Side-chain swaps in a minibinder against phosphoribosylanthranilate isomerase

The target was phosphoribosylanthranilate isomerase from Bacteroidota, an enzyme of tryptophan biosynthesis.

Target sequence, possibly one domain of the protein: MLKTKIIAADLRNLTDARYFAAWLVDYMSFNLSEESANLSKIKEIMDWVEGPIFSAQYTGLEDLQSIEAQLEALSINHLILGPFANENIINSEWQVTKTILLDDDIVELASDRTYIAQSTVTFSEFSQDKLNTLKKLCNSHSIYLDCGFSSADIHSILDIGITGLVLRGSEEEKVGVKSYEDLDEILEALED

Starting minibinder, 64 residues: SIEELLRHAPRVIFEVEGAEPGERTIADLRRKGYRVKPAIKHFVEDGRPRAAYTLFVRLPRGAR

Here is the predicted structure of the unmutated complex.
């Protein structure tokens, strides 16, 4: 059991999906904003994995009819939307998680919506103002943190009161070689 | 063998069949000091319950 919820984001291959499934993550997302999205490969991954809620990631600027067709084809009911998503997609009948940018000013947020708070700054380098903003958001909303961090940051991150973390699969270290050492350290620090 | 595979690609080992062979393999690896996280998919094939396994196997932290 992990001490916080996990979104395993932007899954592109079965190996990463199997890795996160072994950790019992809560959500797995596929990026459908790119024209090169391979729906048959995504279906293969989804067929292998049981347990997590699957999410479709869009910028939120796409044509609504195209989103509807892809979601029907995949039987996905949860969207992750970019920070500039159109209101008609945000206010759709799907379950929506919307991205907000911690590096910018935060506008008024809906009280009953989940957000991904994203930053390009590594957690250990957050200013006090950014930390205070994040803590304030977590007091009033369900927030998933999406930024760089290491296992050494986990206790401080959990103390903020986040709902969960966004993690991504590993990159190849060499041709044909994948390492999960960094993810292992993070997930072990979250393990009860 | 699993040990031979771990020398060259120690992160993903895929095993398909019922739970007993996977459980014995997991126990053997853990007895040898490895950390093991299985990913298991349960399904029905030709009316029979089946399971597919992927094992993520690594050395304990600090062991090299």
């Amino acid at each position: 059991m992990l001490k916080t919820k996990i979104i395993a984001a932007d899954l592109r291959n079965l190996t990463d999906a199997r890795y996160f499934a072994a950790w019992l993550v809560d959500y797995m997302s596929f990026n459908l904003s790119e024209e090169s999205a391979n729906l048959s490969k995504i279906k293969e991954i989804m067929d292998w994995v049981e347990g997590p809620i699957f999410s479709a990631q869009y910028t939120g600027l796409e044509d609504l009819q195209s989103i509807e067709a892809q979601l029907e084809a995949l039987s996905i009911n949860h969207l992750i939307l970019g920070p500039f998503a159109n209101e008609n997609i945000i206010n759709s009948e799907w379950q929506v998680t919307k991205t907000i940018l911690l590096d910018d000013d935060i506008v008024e947020l809906a009280s009953d919506r989940t957000y991904i708070a994203q930053s390009t700054v590594t957690f250990s380098e957050f200013s006090q103002d950014k930390l205070n903003t994040l803590k304030k958001l977590c007091n009033s909303h369900s927030i998933y943190l999406d930024c760089g961090f290491s296992s050494a940051d986990i206790h401080s991150i959990l103390d903020i009161g986040i709902t969960g973390l966004v993690l991504r699969g590993s990159e190849e270290e060499k041709v044909g070689v994948k390492s999960y050492e960094d993810l292992d350290e993070i997930l072990e620090a979250l393990e009860d | 063998s699993i040990e031979e595979l771990l020398r060259h690609a120690p992160r993903v080992i895929f095993e398909v069949e019922g739970a007993e062979p996977g459980e014995r393999t997991i126990a053997d690896l853990r007895r040898k000091g490895y950390r093991v996280k299985p990913a298991i998919k349960h399904f029905v094939e030709d009316g029979r319950p089946r399971a597919a396994y992927t094992l993520f196997v690594r050395l304990p932290r600090g062991a090299r």

The site on the target comprised T15, R18, Y19, A21, A22, W23, D47, W48, E181, D184, E185 and E188 in helices, and E50, K178, Y180 and E191 in loops. All structures and binding outcomes here were computed, not measured in an assay. Each variant carried a swap in the binder and was compared with its parent, the best design up to that point.

1. R58A cut a long, positive side chain in the binder's third strand back to a methyl group. The starting design had no reliable pose, so the partners of R58 were unknown. For this binder, the swap was predicted to hinder binding, and R58 stayed. The variant could not be placed reliably either, so no contact explained the loss.

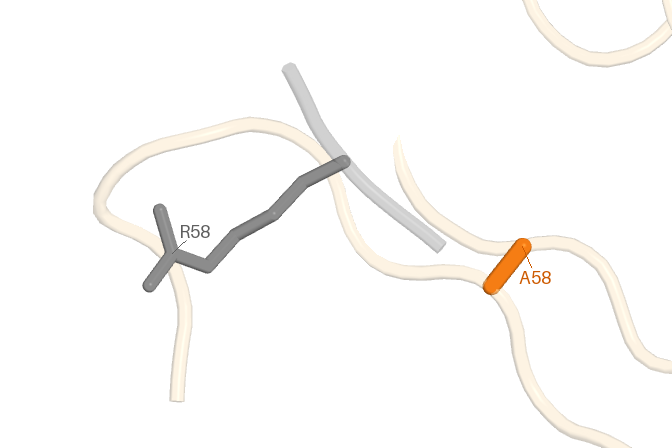
R58A, with no target residue near enough to draw; close-ups show the old side chain in gray, the new one in orange and target residues in blue. In every panel, a dashed line is a polar contact in that particular model; a bond that most other predictions lack is treated as absent in the text.

2. K37E reversed a charge in the second strand, at a lysine whose contacts were likewise undefined. Predicted affinity went down, and the parent was kept. The pose remained uncertain, so a preference for positive charge here was only a tentative inference.

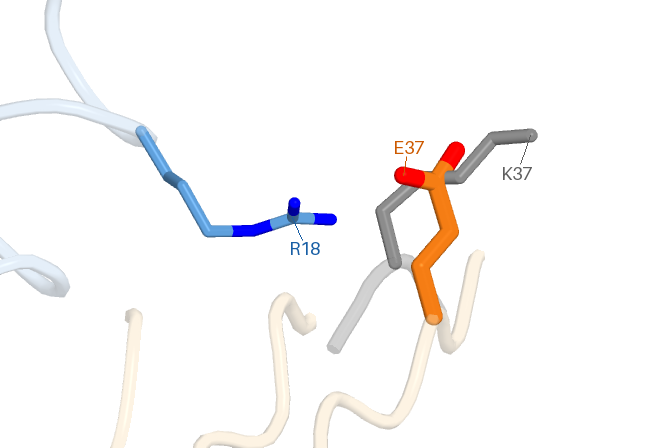
K37E, with target R18.

3. K41V replaced another second-strand lysine of unknown contacts with a short, branched hydrophobic residue. The change decreased the binder's computed affinity and was dropped. No dependable pose emerged. Valine generally suits strands, which suggested that the lysine's length or charge mattered more than strand preference.

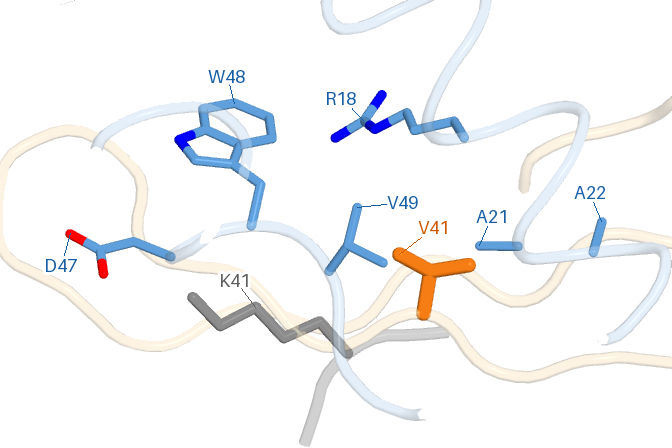
K41V, with target R18, A21, A22, D47, W48 and V49.

4. R58P put proline in place of the third-strand arginine, still without assignable partners. The prediction flagged weaker binding, and R58 was retained. This variant also lacked a trustworthy pose. Proline can disrupt a strand, but alanine had also done worse, so losing arginine was the simpler common explanation.

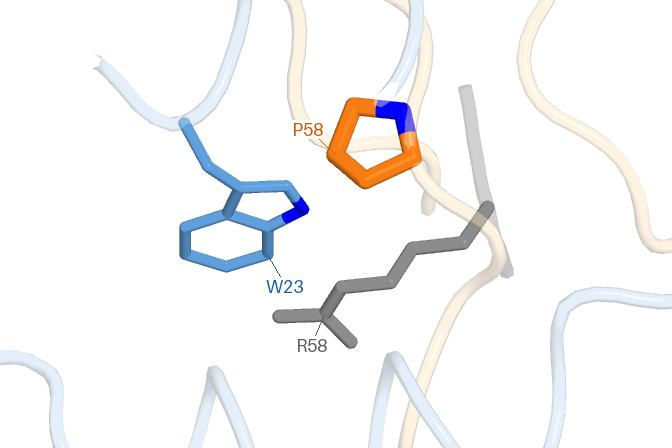
R58P, with target W23.

5. R35K kept a positive charge in the second strand but traded arginine's broad guanidinium group for a small amine. What R35 touched was unknown. In this model, the swap appeared to leave the binder far better at binding, and the variant became the parent. The complex now had a well-defined pose, yet K35 made no consistent contact with the target. The benefit may have been indirect, since its own contacts did not explain it.

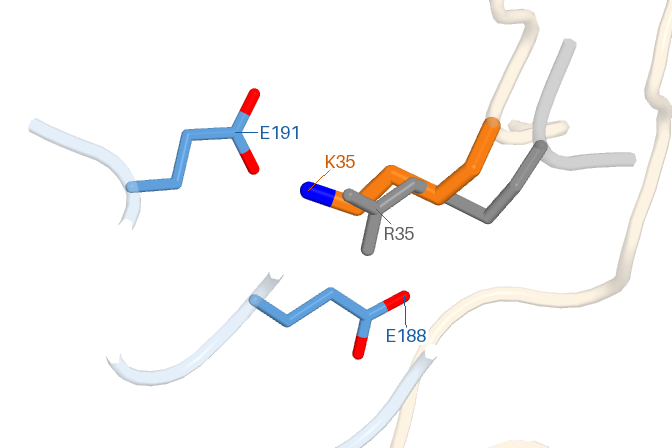
R35K, with target E188 and E191.

6. K37F introduced an aromatic ring where, in the new parent, lysine lay against target W23 and formed a salt bridge with target E191. The swap was predicted to hinder binding severely and was discarded. The variant had no reliable pose. Lysine probably served twice, offering its hydrocarbon stem to tryptophan and its charge to glutamate, a combination that neither phenylalanine nor the earlier glutamate could supply.

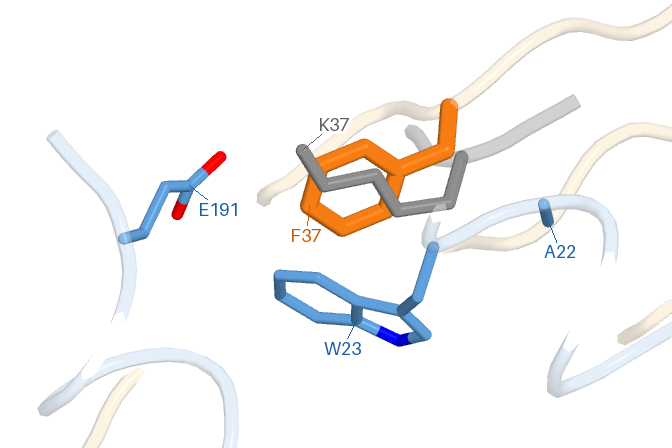
K37F, with target A22, W23 and E191.

7. I40A shortened a second-strand isoleucine that only grazed target W48 and E50. Predicted affinity fell sharply, so I40 stayed. Alanine made the same marginal contacts, which left the loss unexplained at the interface. The branched isoleucine may have supported the strand or the binder's own packing.

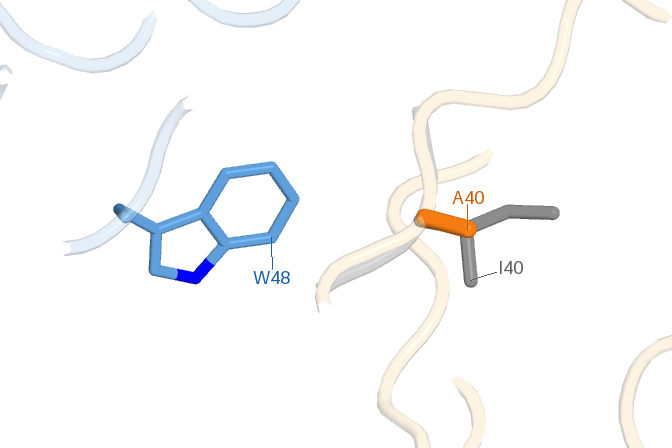
I40A, with target W48.

8. E15Q neutralized a first-strand glutamate that formed a salt bridge with target R18. The change greatly decreased modelled affinity and was not kept. The binder could no longer be placed with confidence. Because glutamine preserves glutamate's approximate size and shape, the result pointed to the negative charge as the useful feature.

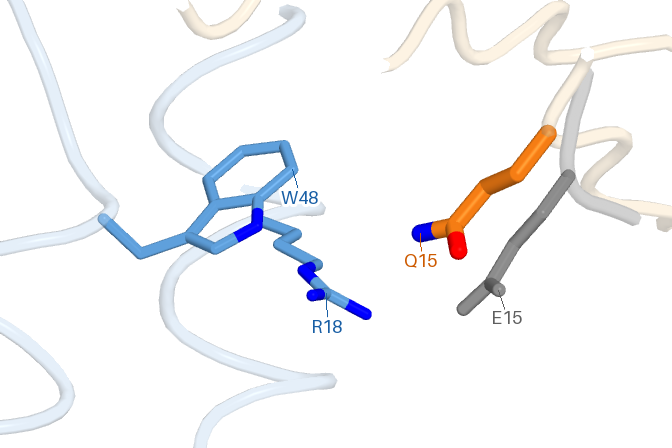
E15Q, with target R18 and W48.

9. K41L replaced a lysine that rested on target W48 and engaged target D47 through both a salt bridge and a hydrogen bond to its backbone. The calculation flagged a large drop in affinity, and the parent stood. No clear pose remained. Leucine, like valine before it, offered hydrophobic surface but no amine for D47, a plausible reason for both losses.

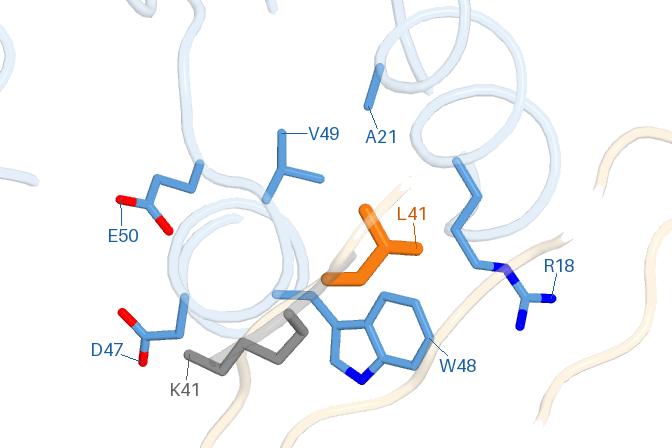
K41L, with target R18, A21, D47, W48, V49 and E50.

10. F14L exchanged a first-strand phenylalanine, which had no persistent target contact, for a smaller hydrophobic residue. In this model, the binder appeared better at binding, and the variant became the parent, with R35K still in place. L14 made no consistent target contact either. Better packing within the binder was a possible cause, though the contacts gave no evidence for it.

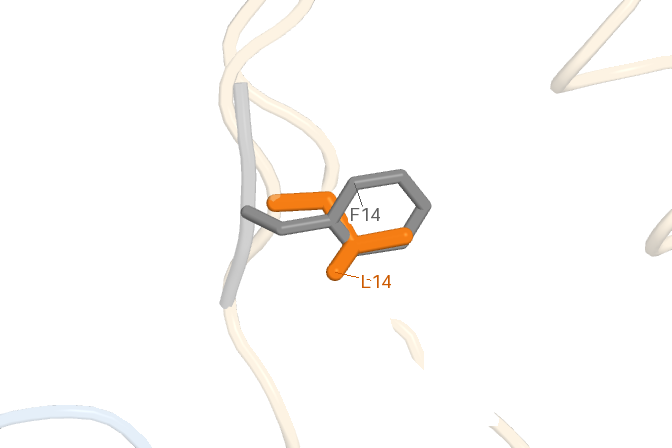
F14L, with no target residue near enough to draw.

11. F56Y added a hydroxyl to a third-strand ring nestled against target R18, Y19 and A22. For this binder, the addition was predicted to hinder binding greatly, and F56 was retained. The pose became uncertain. The hydroxyl may have crowded the patch, or been buried without a hydrogen-bond partner to repay the cost of leaving water.

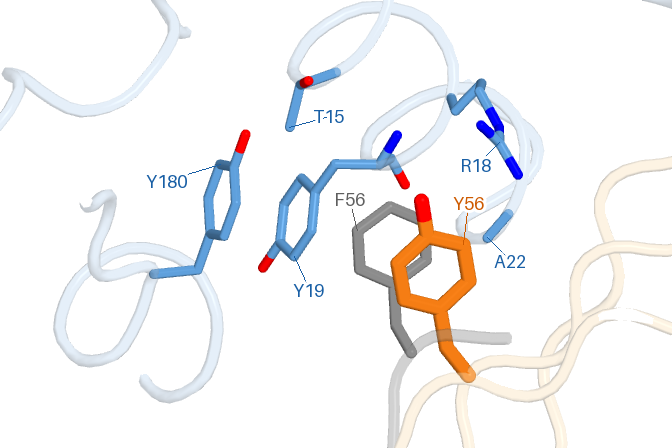
F56Y, with target T15, R18, Y19, A22 and Y180.

12. A39S added a hydroxyl to a second-strand alanine that sat against target R18, A22 and W48. Predicted affinity went down steeply, and the swap was dropped. The serine variant had no dependable pose. A methyl group probably fitted this largely nonpolar spot better than a slightly larger, polar side chain.

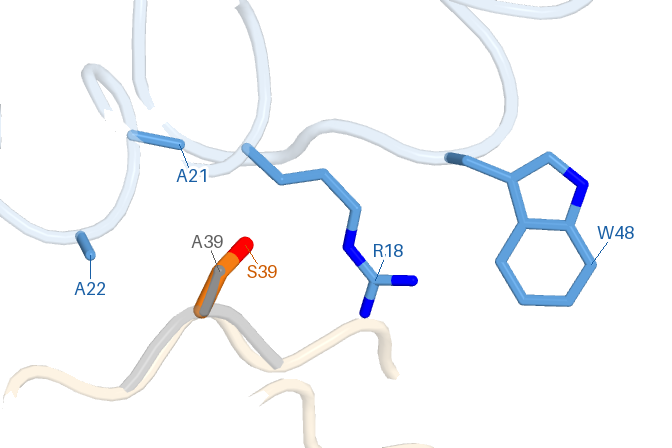
A39S, with target R18, A21, A22 and W48.

13. T54V exchanged a hydroxyl for a methyl group at a third-strand position that packed against target R18. The change strongly decreased computed affinity, so T54 stayed. The variant could not be positioned reliably. As the two residues have nearly the same shape, threonine's polarity probably mattered, although no hydrogen bond from it to the target was identified.

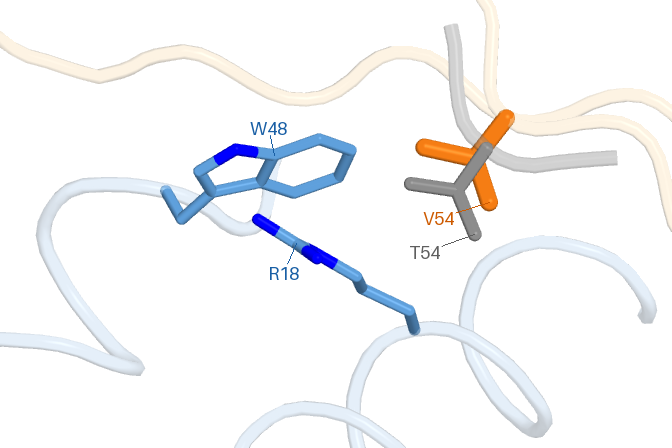
T54V, with target R18 and W48.

14. P38A removed a second-strand proline that just brushed target A22. The predicted affinity came back essentially flat, and the parent was kept. Alanine touched A22 just as lightly, suggesting that neither the proline ring nor its backbone constraint was essential.

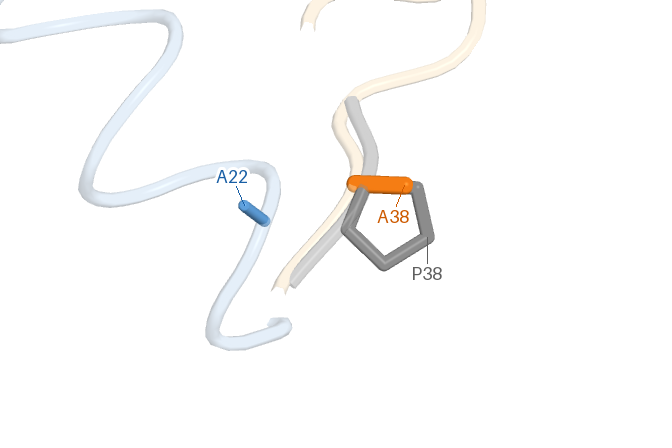
P38A, with target A22.

15. R11I replaced a first-strand arginine that leaned on target E181 and formed a salt bridge with target D184. In this model, the binder appeared about as good at binding as before, and R11 stayed. Isoleucine packed against target Y180 instead, while binder R61 exchanged its salt bridge to target E188 for a packing contact. The new packing may have offset the lost charge pairs, or those pairs may have contributed little.

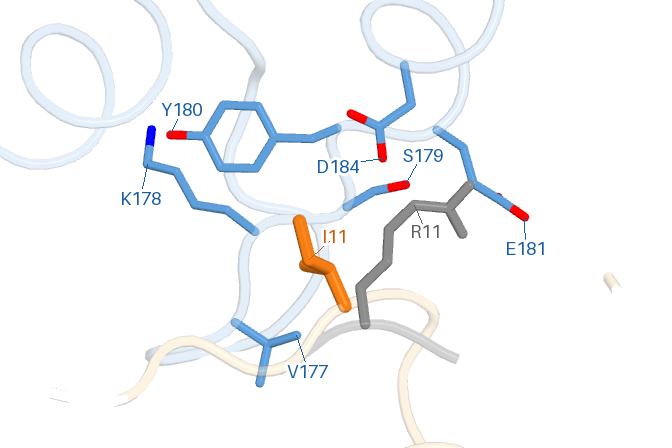
R11I, with target V177, K178, S179, Y180, E181 and D184.

16. A52H enlarged a third-strand alanine that scarcely reached target W48. The swap was predicted to hinder binding and was not carried forward. Histidine did pack against W48, so added contact alone was no guarantee of improvement. Crowding or partial burial of the polar ring may have cost more than the packing returned.

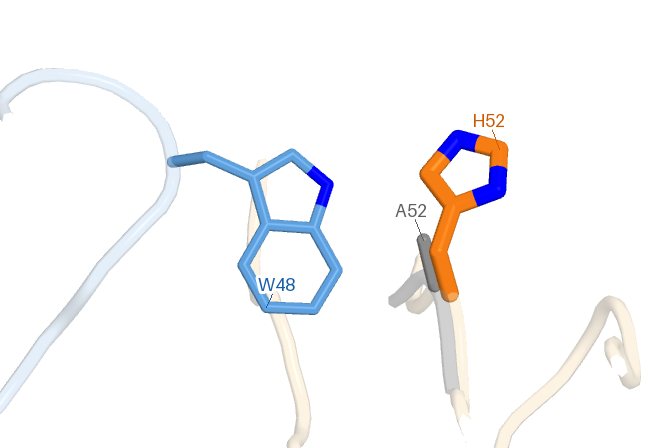
A52H, with target W48.

17. H42P replaced a second-strand histidine that lay against target E50 and hydrogen-bonded to it through both backbone and side chain. Predicted affinity dropped sharply, and H42 was retained. Proline still touched E50, but the hydrogen bonds were gone, and binder K41 switched its salt bridge from target D47 to E50. Proline has neither a backbone NH nor a polar side chain, which probably cost this anchor and disturbed its neighbor.

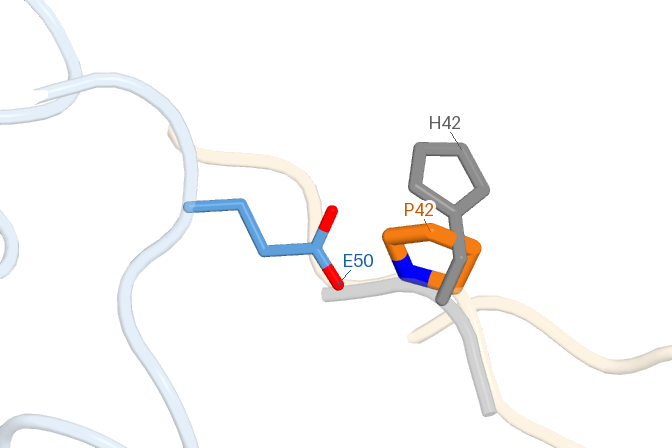
H42P, with target E50.

18. R11A removed most of the arginine that contacted target E181 and paired with target D184. The change did not appreciably alter modelled affinity, and the parent stood. A11 had no lasting target contact, while binder F56 gained packing against target Y180. Together with R11I, this suggested that the D184 salt bridge was dispensable.

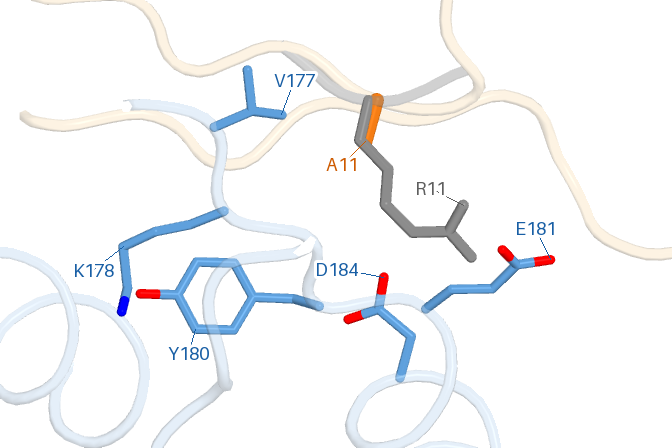
R11A, with target V177, K178, Y180, E181 and D184.

The best design overall was F14L/R35K, which had a confidently modelled interface and was predicted to bind far better than the start.

Final sequence: SIEELLRHAPRVILEVEGAEPGERTIADLRRKGYKVKPAIKHFVEDGRPRAAYTLFVRLPRGAR

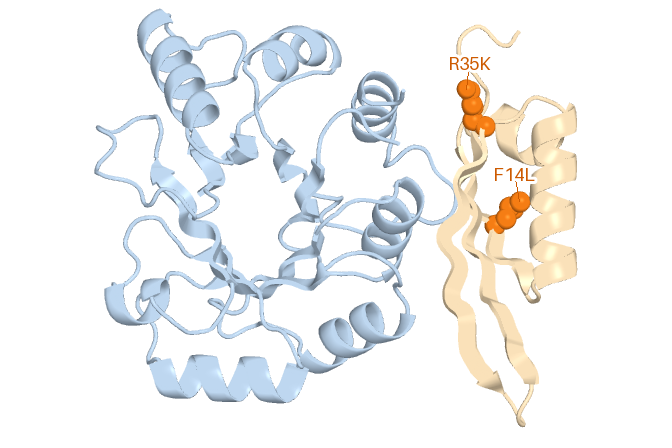
The final complex, with the target in pale blue, the binder in pale orange and the side chains changed by F14L/R35K as orange spheres.

Against this target, the predictions favored a binder sheet with a closely fitted center. Binder A39 and F56 supplied a small nonpolar group and an aromatic ring to the patch around target R18, Y19, A22 and W48, and neither tolerated an added hydroxyl. Beside target R18, binder position 54 favored polar threonine over valine.

Around that center, the predictions favored complementary charges and hydrogen bonds: an acid at binder position 15 for target R18, lysine at 37 for target W23 and E191, lysine at 41 for target D47 and W48, and histidine at 42, with its backbone NH available, for target E50. Binder R58 paired with target E188 in the final model, consistent with the earlier losses on replacing it. Binder R61 paired with target E185 and E188 but was never swapped.

Positions with little or no target contact also mattered, with leucine favored at binder position 14, lysine at 35, isoleucine at 40 and alanine at 52. Positions 11 and 38 tolerated the swaps tried. The changes to avoid, according to the predictions, were removing the charge at 15, 37, 41 or 58, altering polarity at 39, 54 or 56, trimming 40 to alanine, enlarging 52 to histidine, and placing proline at 42.